Client: The target is small nuclear ribonucleoprotein Sm D2 from Taphrinomycotina: MADLVNKPKGELTEAELARLEEYEFSSGPLSVLQQAVKNHDQVLINCRNNKKLLARVKAFDRHSNMVLENVKEMWTERRKTSSGKKGKPINRDRFISKMFLRGDGVVLVVRIPS

The starting minibinder is: SRYEYVLIVRILDDPGIVRRLARIHDVKERVLREHGEDELLGRMQLPAVDEEDGELYIEALIFSRSREVLEEAARRFREELGLRDIRIRRRN

This is the structural model for those sequences.
């Protein structure tokens, strides 16, 4: 396996590419997503736009592109007071029944076992 | 609020859905960027759709302030991705 991980993908046979993909899904960061789908767990996703998503993963790929369901999107806002000072942080959320999330927007994924 | 128009593309919900949505997303991002709508870039909402003849469909929603921008996106979806079930509507 280590040999396959270190080789350029252009030098791999189709069988070697299939083995490498299986390895990436079973032992790396993608294993979190695979387990979440298999066990019907929620995940908590930190996104690059400082929003967090609590959701069930319906499907994903090796690039962490995801179809998410029952999404609670969460973020924090600070509003200025009438005096111009920053107010206390306010936690905001909204519900999204289903959404596509491109993998380049993902910072961290944490599985939440039921 | 600022998004007066929506393009709706309806696609079959099968094992290839993530790849197709990623391709749709990338075409959308290119069209919006080319037309100066960078603030509309981001994630696509996928409201649930009905089962039809035993098959499940997902709708992907793409917003713009300009109908003409969405017409261009639809043209590219048809030409580059072979997508056919595309509608454009004014938002309420």
């Amino acid at each position: 396996m280590a040999d396959l991980v270190n080789k350029p993908k252009g030098e791999l046979t189709e069988a070697e590419l299939a083995r490498l993909e299986e390895y990436e899904f079973s032992s790396g960061p993608l294993s979190v997503l695979q387990q979440a789908v298999k066990n019907h767990d929620q995940v908590l996703i930190n996104c690059r736009n400082n929003k967090k998503l609590l959701a069930r993963v319906k499907a994903f790929d090796r690039h962490s592109n995801m179809v998410l369901e029952n999404v609670k999107e969460m973020w924090t806002e600070r509003r200025k007071t009438s005096s111009g000072k920053k107010g206390k942080p306010i936690n905001r959320d909204r519900f999204i029944s289903k959404m596509f999330l491109r993998g380049d927007g993902v910072v961290l994924v944490v599985r939440i076992p039921s | 609020s600022r998004y007066e128009y929506v393009l709706i593309v309806r696609i079959l919900d099968d094992p290839g859905i993530v790849r197709r949505l990623a391709r749709i997303h990338d075409v959308k991002e290119r069209v919006l960027r080319e037309h100066g709508e960078d603030e509309l870039l981001g994630r696509m909402q996928l409201p649930a759709v009905d089962e039809e003849d035993g098959e499940l469909y997902i709708e992907a929603l793409i917003f713009s302030r300009s109908r003409e921008v969405l017409e261009e996106a639809a043209r590219r979806f048809r030409e580059e991705l072979g997508l056919r079930d595309i509608r454009i509507r004014r938002r309420n």

Consultant: The structures here are computed models, so every effect on binding is a prediction too.

Client: What does p.Ala22Gly do to the binder?

Consultant: It is predicted to impair binding. Ala22, in the first helix, rests against the target's Phe100, which glycine hardly reaches. Losing the methyl group probably costs both packing and helix stability.

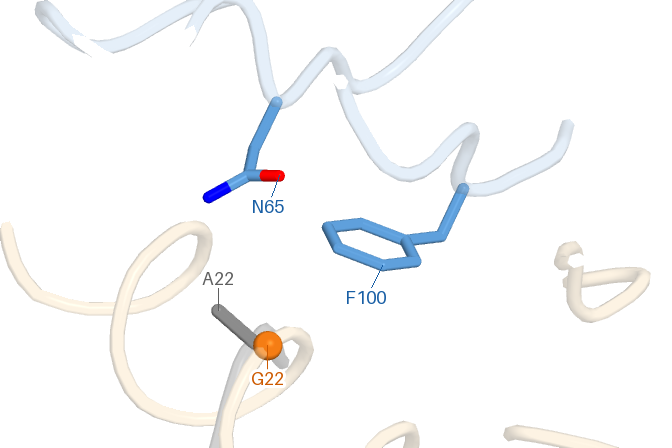
p.Ala22Gly near target Asn65 and Phe100, with the old side chain gray, the new one orange and target residues blue. Dashes in these pictures mark polar contacts in a single prediction; the discussion ignores those that don't recur across predictions.

Client: And p.Asp13Glu with p.Ala22Phe?

Consultant: That mutant is expected to be a much weaker binder. Asp13, in a loop, originally forms a salt bridge with target Lys58, but no reliable pose emerges for the mutant. Phenylalanine may be too bulky beside target Phe100, though either mutation could be responsible.

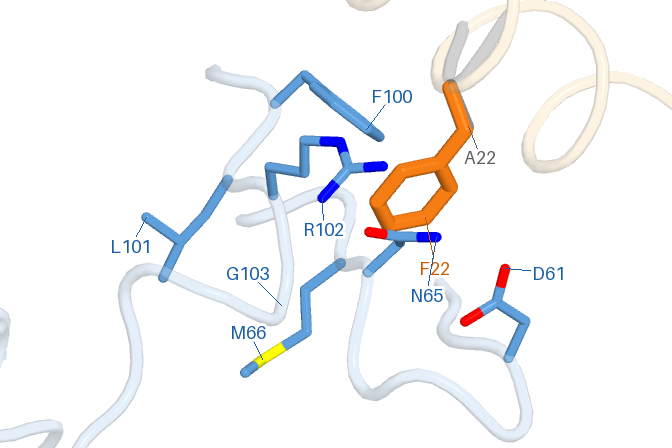
p.Ala22Phe laid onto the earlier design's pose, near target Asn65, Phe100 and Arg102.

Client: What about p.Leu41Asp with p.Gln45Glu?

Consultant: Together they are predicted to improve binding. On the second strand, Gln45 only grazes the target, whereas Glu45 forms a salt bridge with its Arg94 and packs against its Ile96. Loop position 41 goes from no lasting contact to brushing target Asn49, and the binder's Gly42 gains a backbone hydrogen bond with target Arg102. The charge pair plausibly helps, but this mutant cannot divide the credit. Both mutations enter the working design.

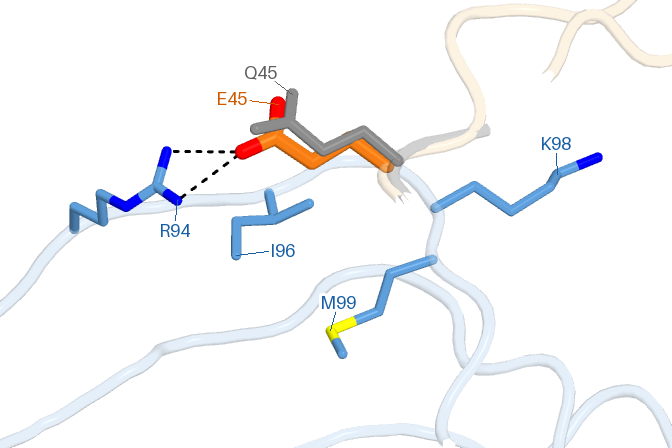
p.Gln45Glu with target Arg94, Ile96, Lys98 and Met99.

Client: How does p.Asp26Trp with p.Glu45Phe compare?

Consultant: Binding is predicted to be severely impaired. Asp26, in the first helix, pairs with target Arg102, as Glu45 does with target Arg94. Uncharged aromatic rings can make neither salt bridge, and the mutant cannot be placed with confidence.

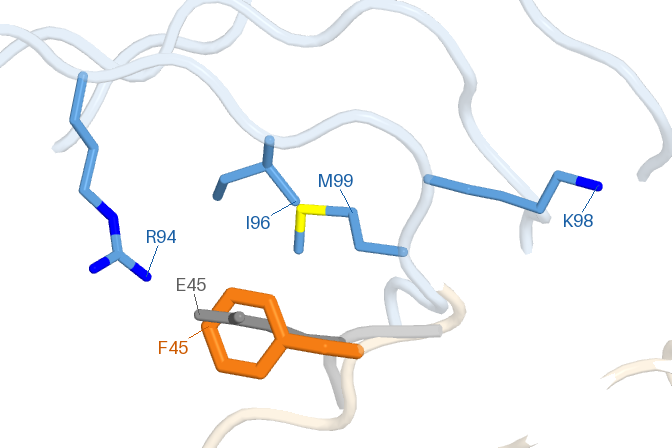
p.Glu45Phe with target Arg94, Ile96, Lys98 and Met99.

Client: What happens with p.Arg43Met?

Consultant: A stronger binder is expected. Arg43, on the second strand, forms a salt bridge with target Glu73 but lies near the target's positive Lys51 and Arg94. Methionine keeps the packing on target Met99 without that charge. Relief from repulsion seems to outweigh losing the bridge, the contact with target Leu101, and Glu45's packing on target Ile96. Met43 joins the working design.

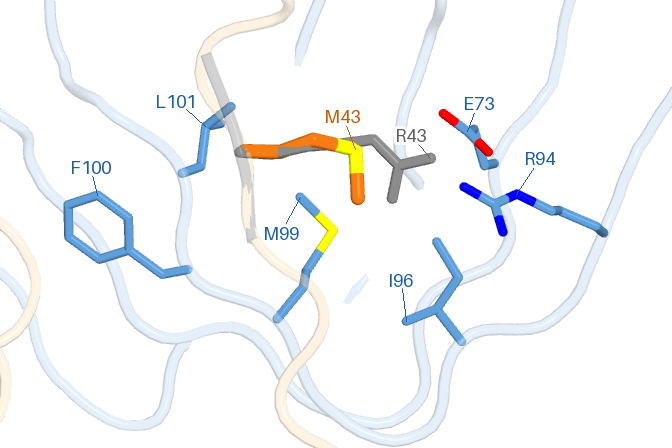
p.Arg43Met with target Glu73, Arg94, Met99 and Leu101.

Client: And p.Leu46Tyr?

Consultant: This is predicted to impair binding greatly. Leu46, in the loop after the second strand, makes a backbone hydrogen bond with target Lys98 and packs against that residue, Met99 and Phe100. Tyrosine yields no dependable pose, suggesting that its long, rigid side chain fits poorly there.

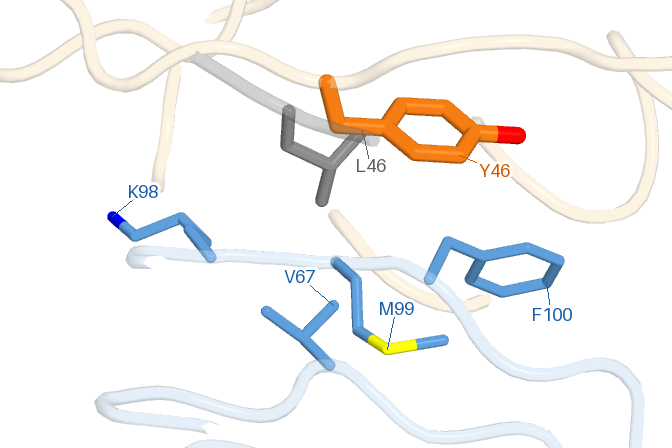
p.Leu46Tyr with target Val67, Lys98, Met99 and Phe100.

Client: Suppose p.Asp41Phe accompanies p.Leu46Tyr?

Consultant: The pair is expected to be a far weaker binder than the working design. Asp41 has only a glancing contact with target Asn49 to lose, and again the pose is uncertain. Tyr46 does this alone, so little can be inferred about Phe41.

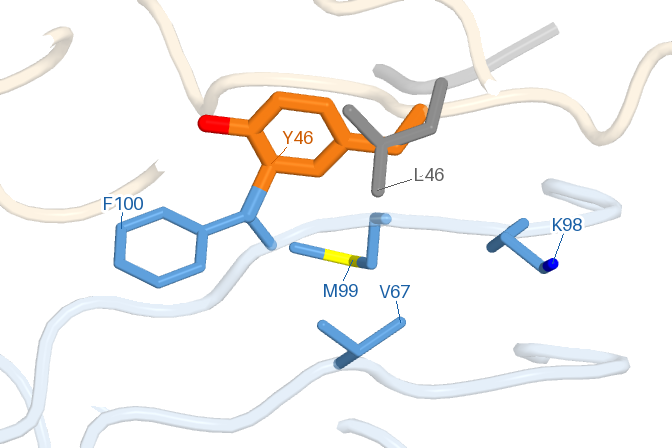
p.Leu46Tyr, from the double mutant, with target Val67, Lys98, Met99 and Phe100.

Client: What does p.Glu45Lys do?

Consultant: It is predicted to impair binding. The salt bridge with target Arg94 gives way to two neighboring positive charges, which presumably repel.

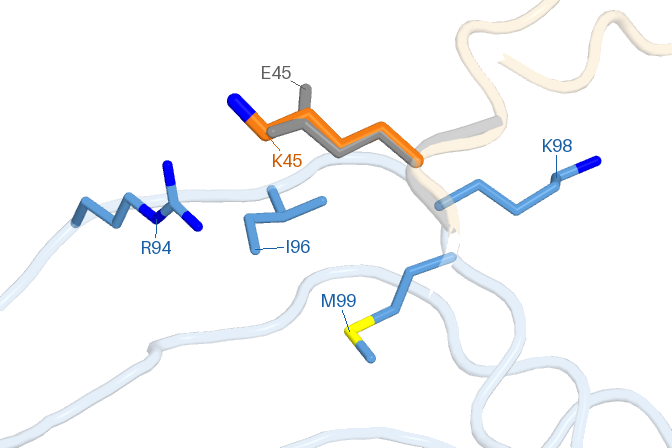
p.Glu45Lys with target Arg94, Ile96, Lys98 and Met99.

Client: And p.Glu45Asp?

Consultant: Expect a much weaker binder. Aspartate keeps the charge but is one carbon shorter, and it loses the bridge to target Arg94, merely skimming target Ile96 and Lys98. Extra packing by the binder's Met43 and Leu46 does not compensate. Reach appears to matter, though the contacts do not explain why aspartate fares worse than lysine.

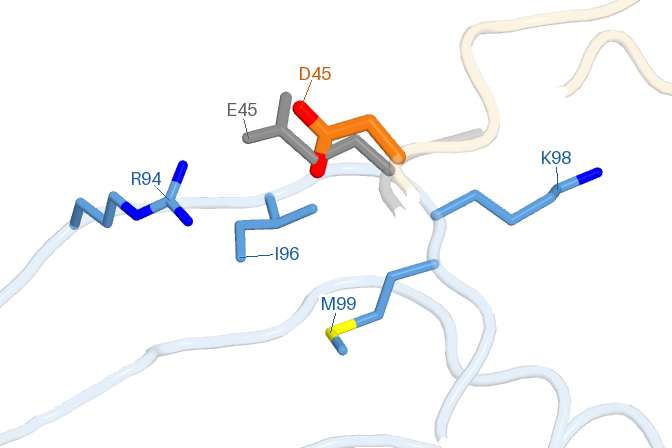
p.Glu45Asp with target Arg94, Ile96, Lys98 and Met99.

Client: How about p.Leu21Tyr with p.Leu46Trp?

Consultant: They are predicted to impair binding sharply. Both leucines lie against target Phe100, Leu21 from the first helix, and with the larger rings no convincing pose is found. Crowding is a reasonable guess, at either position or both.

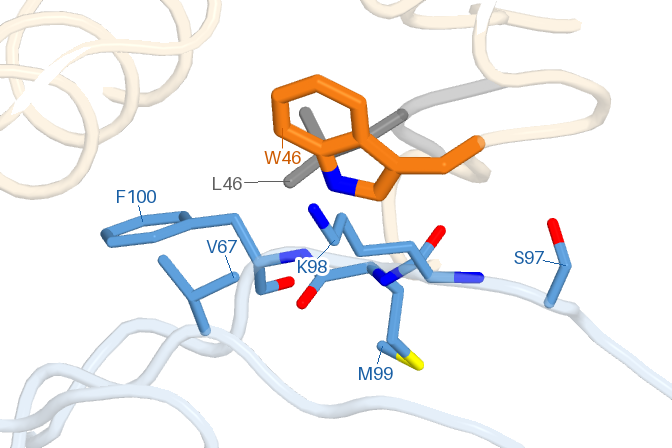
p.Leu46Trp with target Val67, Lys98, Met99 and Phe100.

Client: What comes of p.Met44Phe?

Consultant: The mutant is expected to be a much weaker binder. Like methionine, phenylalanine at this strand position packs on target Phe100 and makes a backbone hydrogen bond to it. The binder's Met43 even gains contact with target Leu101, so the contacts leave the decline unexplained.

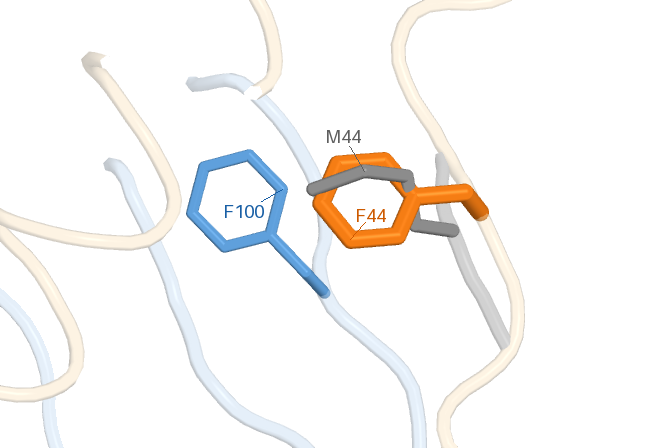
p.Met44Phe with target Phe100.

Client: And p.Asp41Leu with p.Glu45Leu?

Consultant: Binding is predicted to be heavily impaired. Leu41 packs on target Cys47, Asn49 and Leu101, but the pose shifts. Leu45 gives up the bridge to target Arg94 and makes the kind of contacts Leu46 has in the working design, while Met43 bonds to the backbone of target Phe100. The binder's Gly42 loses its bond to target Arg102. The strand seems to slip by one residue, and the new hydrophobic contacts do not make up for it.

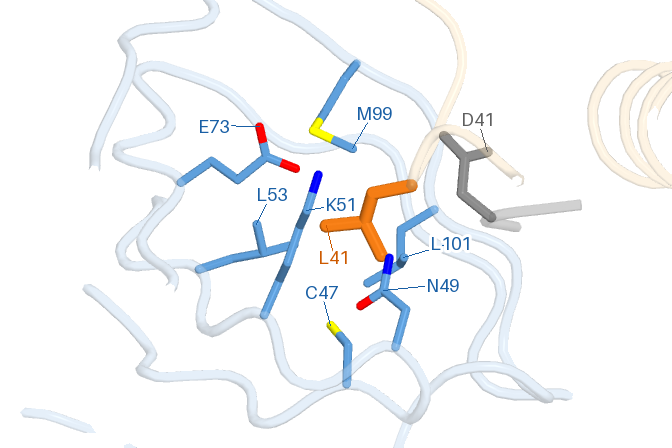
p.Asp41Leu with target Cys47, Asn49 and Leu101.

Client: What about p.Leu21Ile with p.Leu46Tyr?

Consultant: Here a far weaker binder is expected. Both replace leucines that touch target Phe100, and the model offers no trustworthy pose. Tyr46 is enough to account for that, leaving isoleucine's effect unknown.

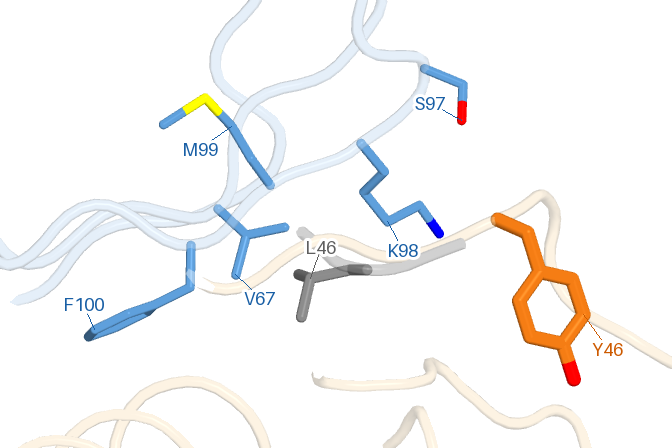
p.Leu46Tyr laid onto the earlier design's pose, near target Lys98, Met99 and Phe100.

Client: And p.Leu21Val with p.Asp26Val?

Consultant: These are predicted to impair binding substantially. Val21 still packs on target Phe100, but Val26 has no stable contact, and the binder's Glu29 picks up a salt bridge with target Arg102. The lost aspartate may matter, as may valine's poor suitability for helices.

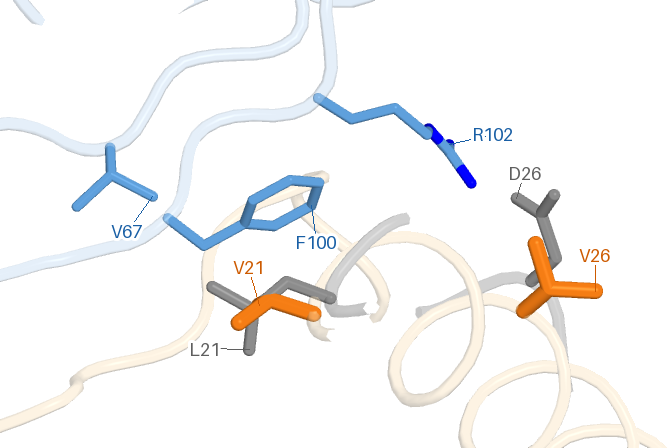
p.Leu21Val and p.Asp26Val with target Val67, Phe100 and Arg102.

Client: How does p.Asp26Glu with p.Glu45Leu fare?

Consultant: It is expected to be a much weaker binder. Glu26 scarcely meets target Arg102, and Leu45 trades the bridge to target Arg94 for packing on Val67 and Lys98 through Phe100. The pose moves, and the binder's Gly42 and Met44 lose their backbone bonds as Met43 and Leu45 form others. Both Leu45 mutants shift, hinting that leucine here draws the strand out of register.

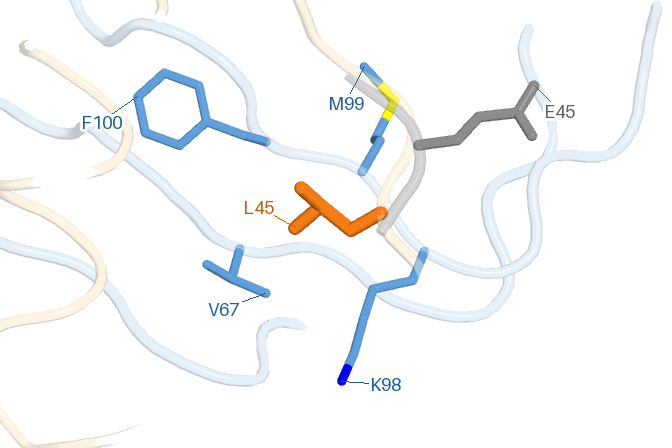
p.Glu45Leu, with the old binder laid onto the new pose, near target Val67, Lys98, Met99 and Phe100.

Client: What of p.Val18Met with p.Leu21Glu?

Consultant: The pair is predicted to impair binding drastically. Val18, in the first helix, sits against target Ala59, Phe60, Asp61 and Asn65, and Leu21 against target Phe100. The mutant has no well-defined pose. A longer side chain in the first spot or a charge in the second could each disturb the fit.

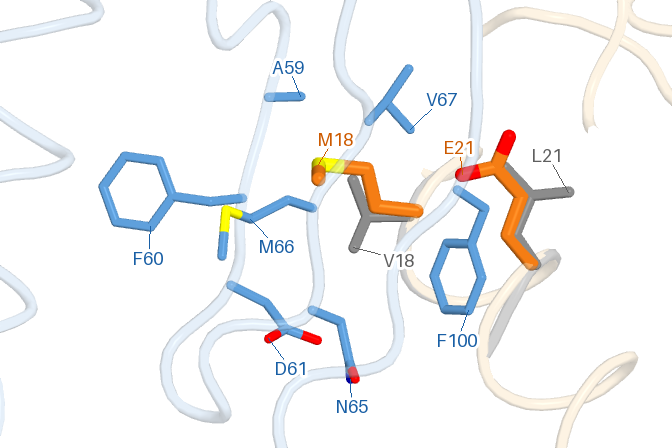
p.Val18Met and p.Leu21Glu laid onto the earlier design's pose, near target Ala59, Phe60, Asp61, Asn65 and Phe100.

Client: And p.His25Tyr with p.Glu59Asp?

Consultant: This mutant is expected to be a stronger binder, and it becomes the working design. Tyr25, in the first helix, packs on target Phe100 and Arg102 as histidine does. Position 59, on the binder's third strand, makes no lasting target contact either way. Tyrosine's larger ring may pack better, but the contacts do not settle the cause, and neither mutation appears alone.

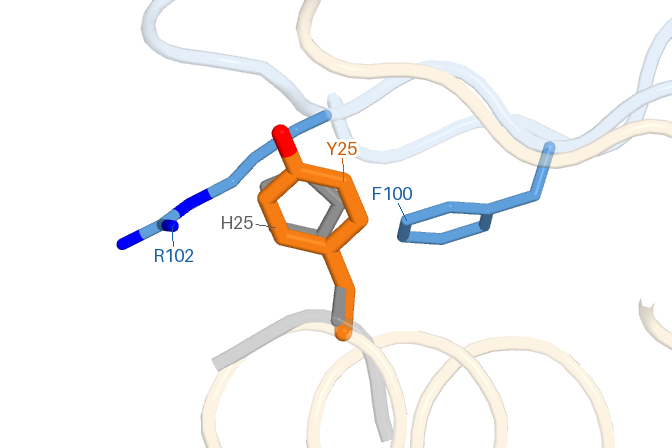
p.His25Tyr with target Phe100 and Arg102.

Client: Which design is best overall?

Consultant: That last one, carrying p.His25Tyr, p.Leu41Asp, p.Arg43Met, p.Gln45Glu and p.Glu59Asp. It has a confidently modeled interface and is expected to be a far stronger binder than the start. Its sequence is: SRYEYVLIVRILDDPGIVRRLARIYDVKERVLREHGEDELDGMMELPAVDEEDGELYIDALIFSRSREVLEEAARRFREELGLRDIRIRRRN

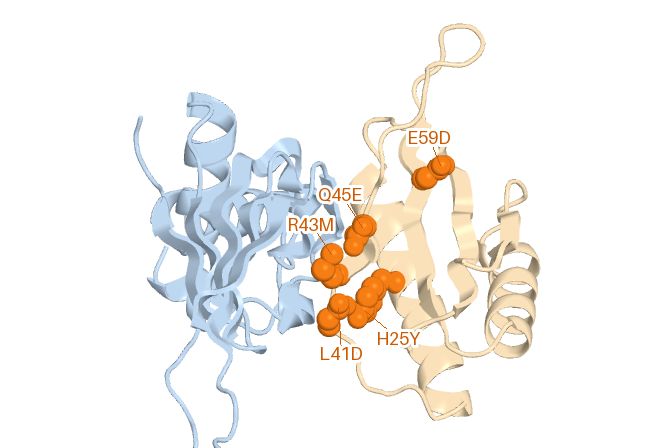
The final complex, with the target pale blue, the binder pale orange and side chains that differ from the start as orange spheres.

Client: What does this target want from a binder?

Consultant: The predictions favor backbone hydrogen bonds from binder Gly42, Met44 and Leu46 to target Arg102, Phe100 and Lys98, respectively. Around target Phe100 they favor a close-fitting set of side chains: small Ala22, aliphatic Leu21 and Leu46, flexible Met44 and aromatic Tyr25, with compact Val18 nearby. Uncharged Met43 suits target Met99 and its positive surroundings.

Acidic groups meet the target's basic residues: Asp13 at Lys58, Asp26 and Glu29 at Arg102, and Glu45 at Arg94, where length seems to count as well as charge.

The predictions argue against glycine at binder position 22, arginine at 43, phenylalanine at 44, tyrosine at 46, and lysine or aspartate at 45. Leucine at 45, other bulky rings at 22, 26, 45 and 46, and replacements for Leu21 or Asp26 also look unfavorable, though that evidence comes only from double mutants.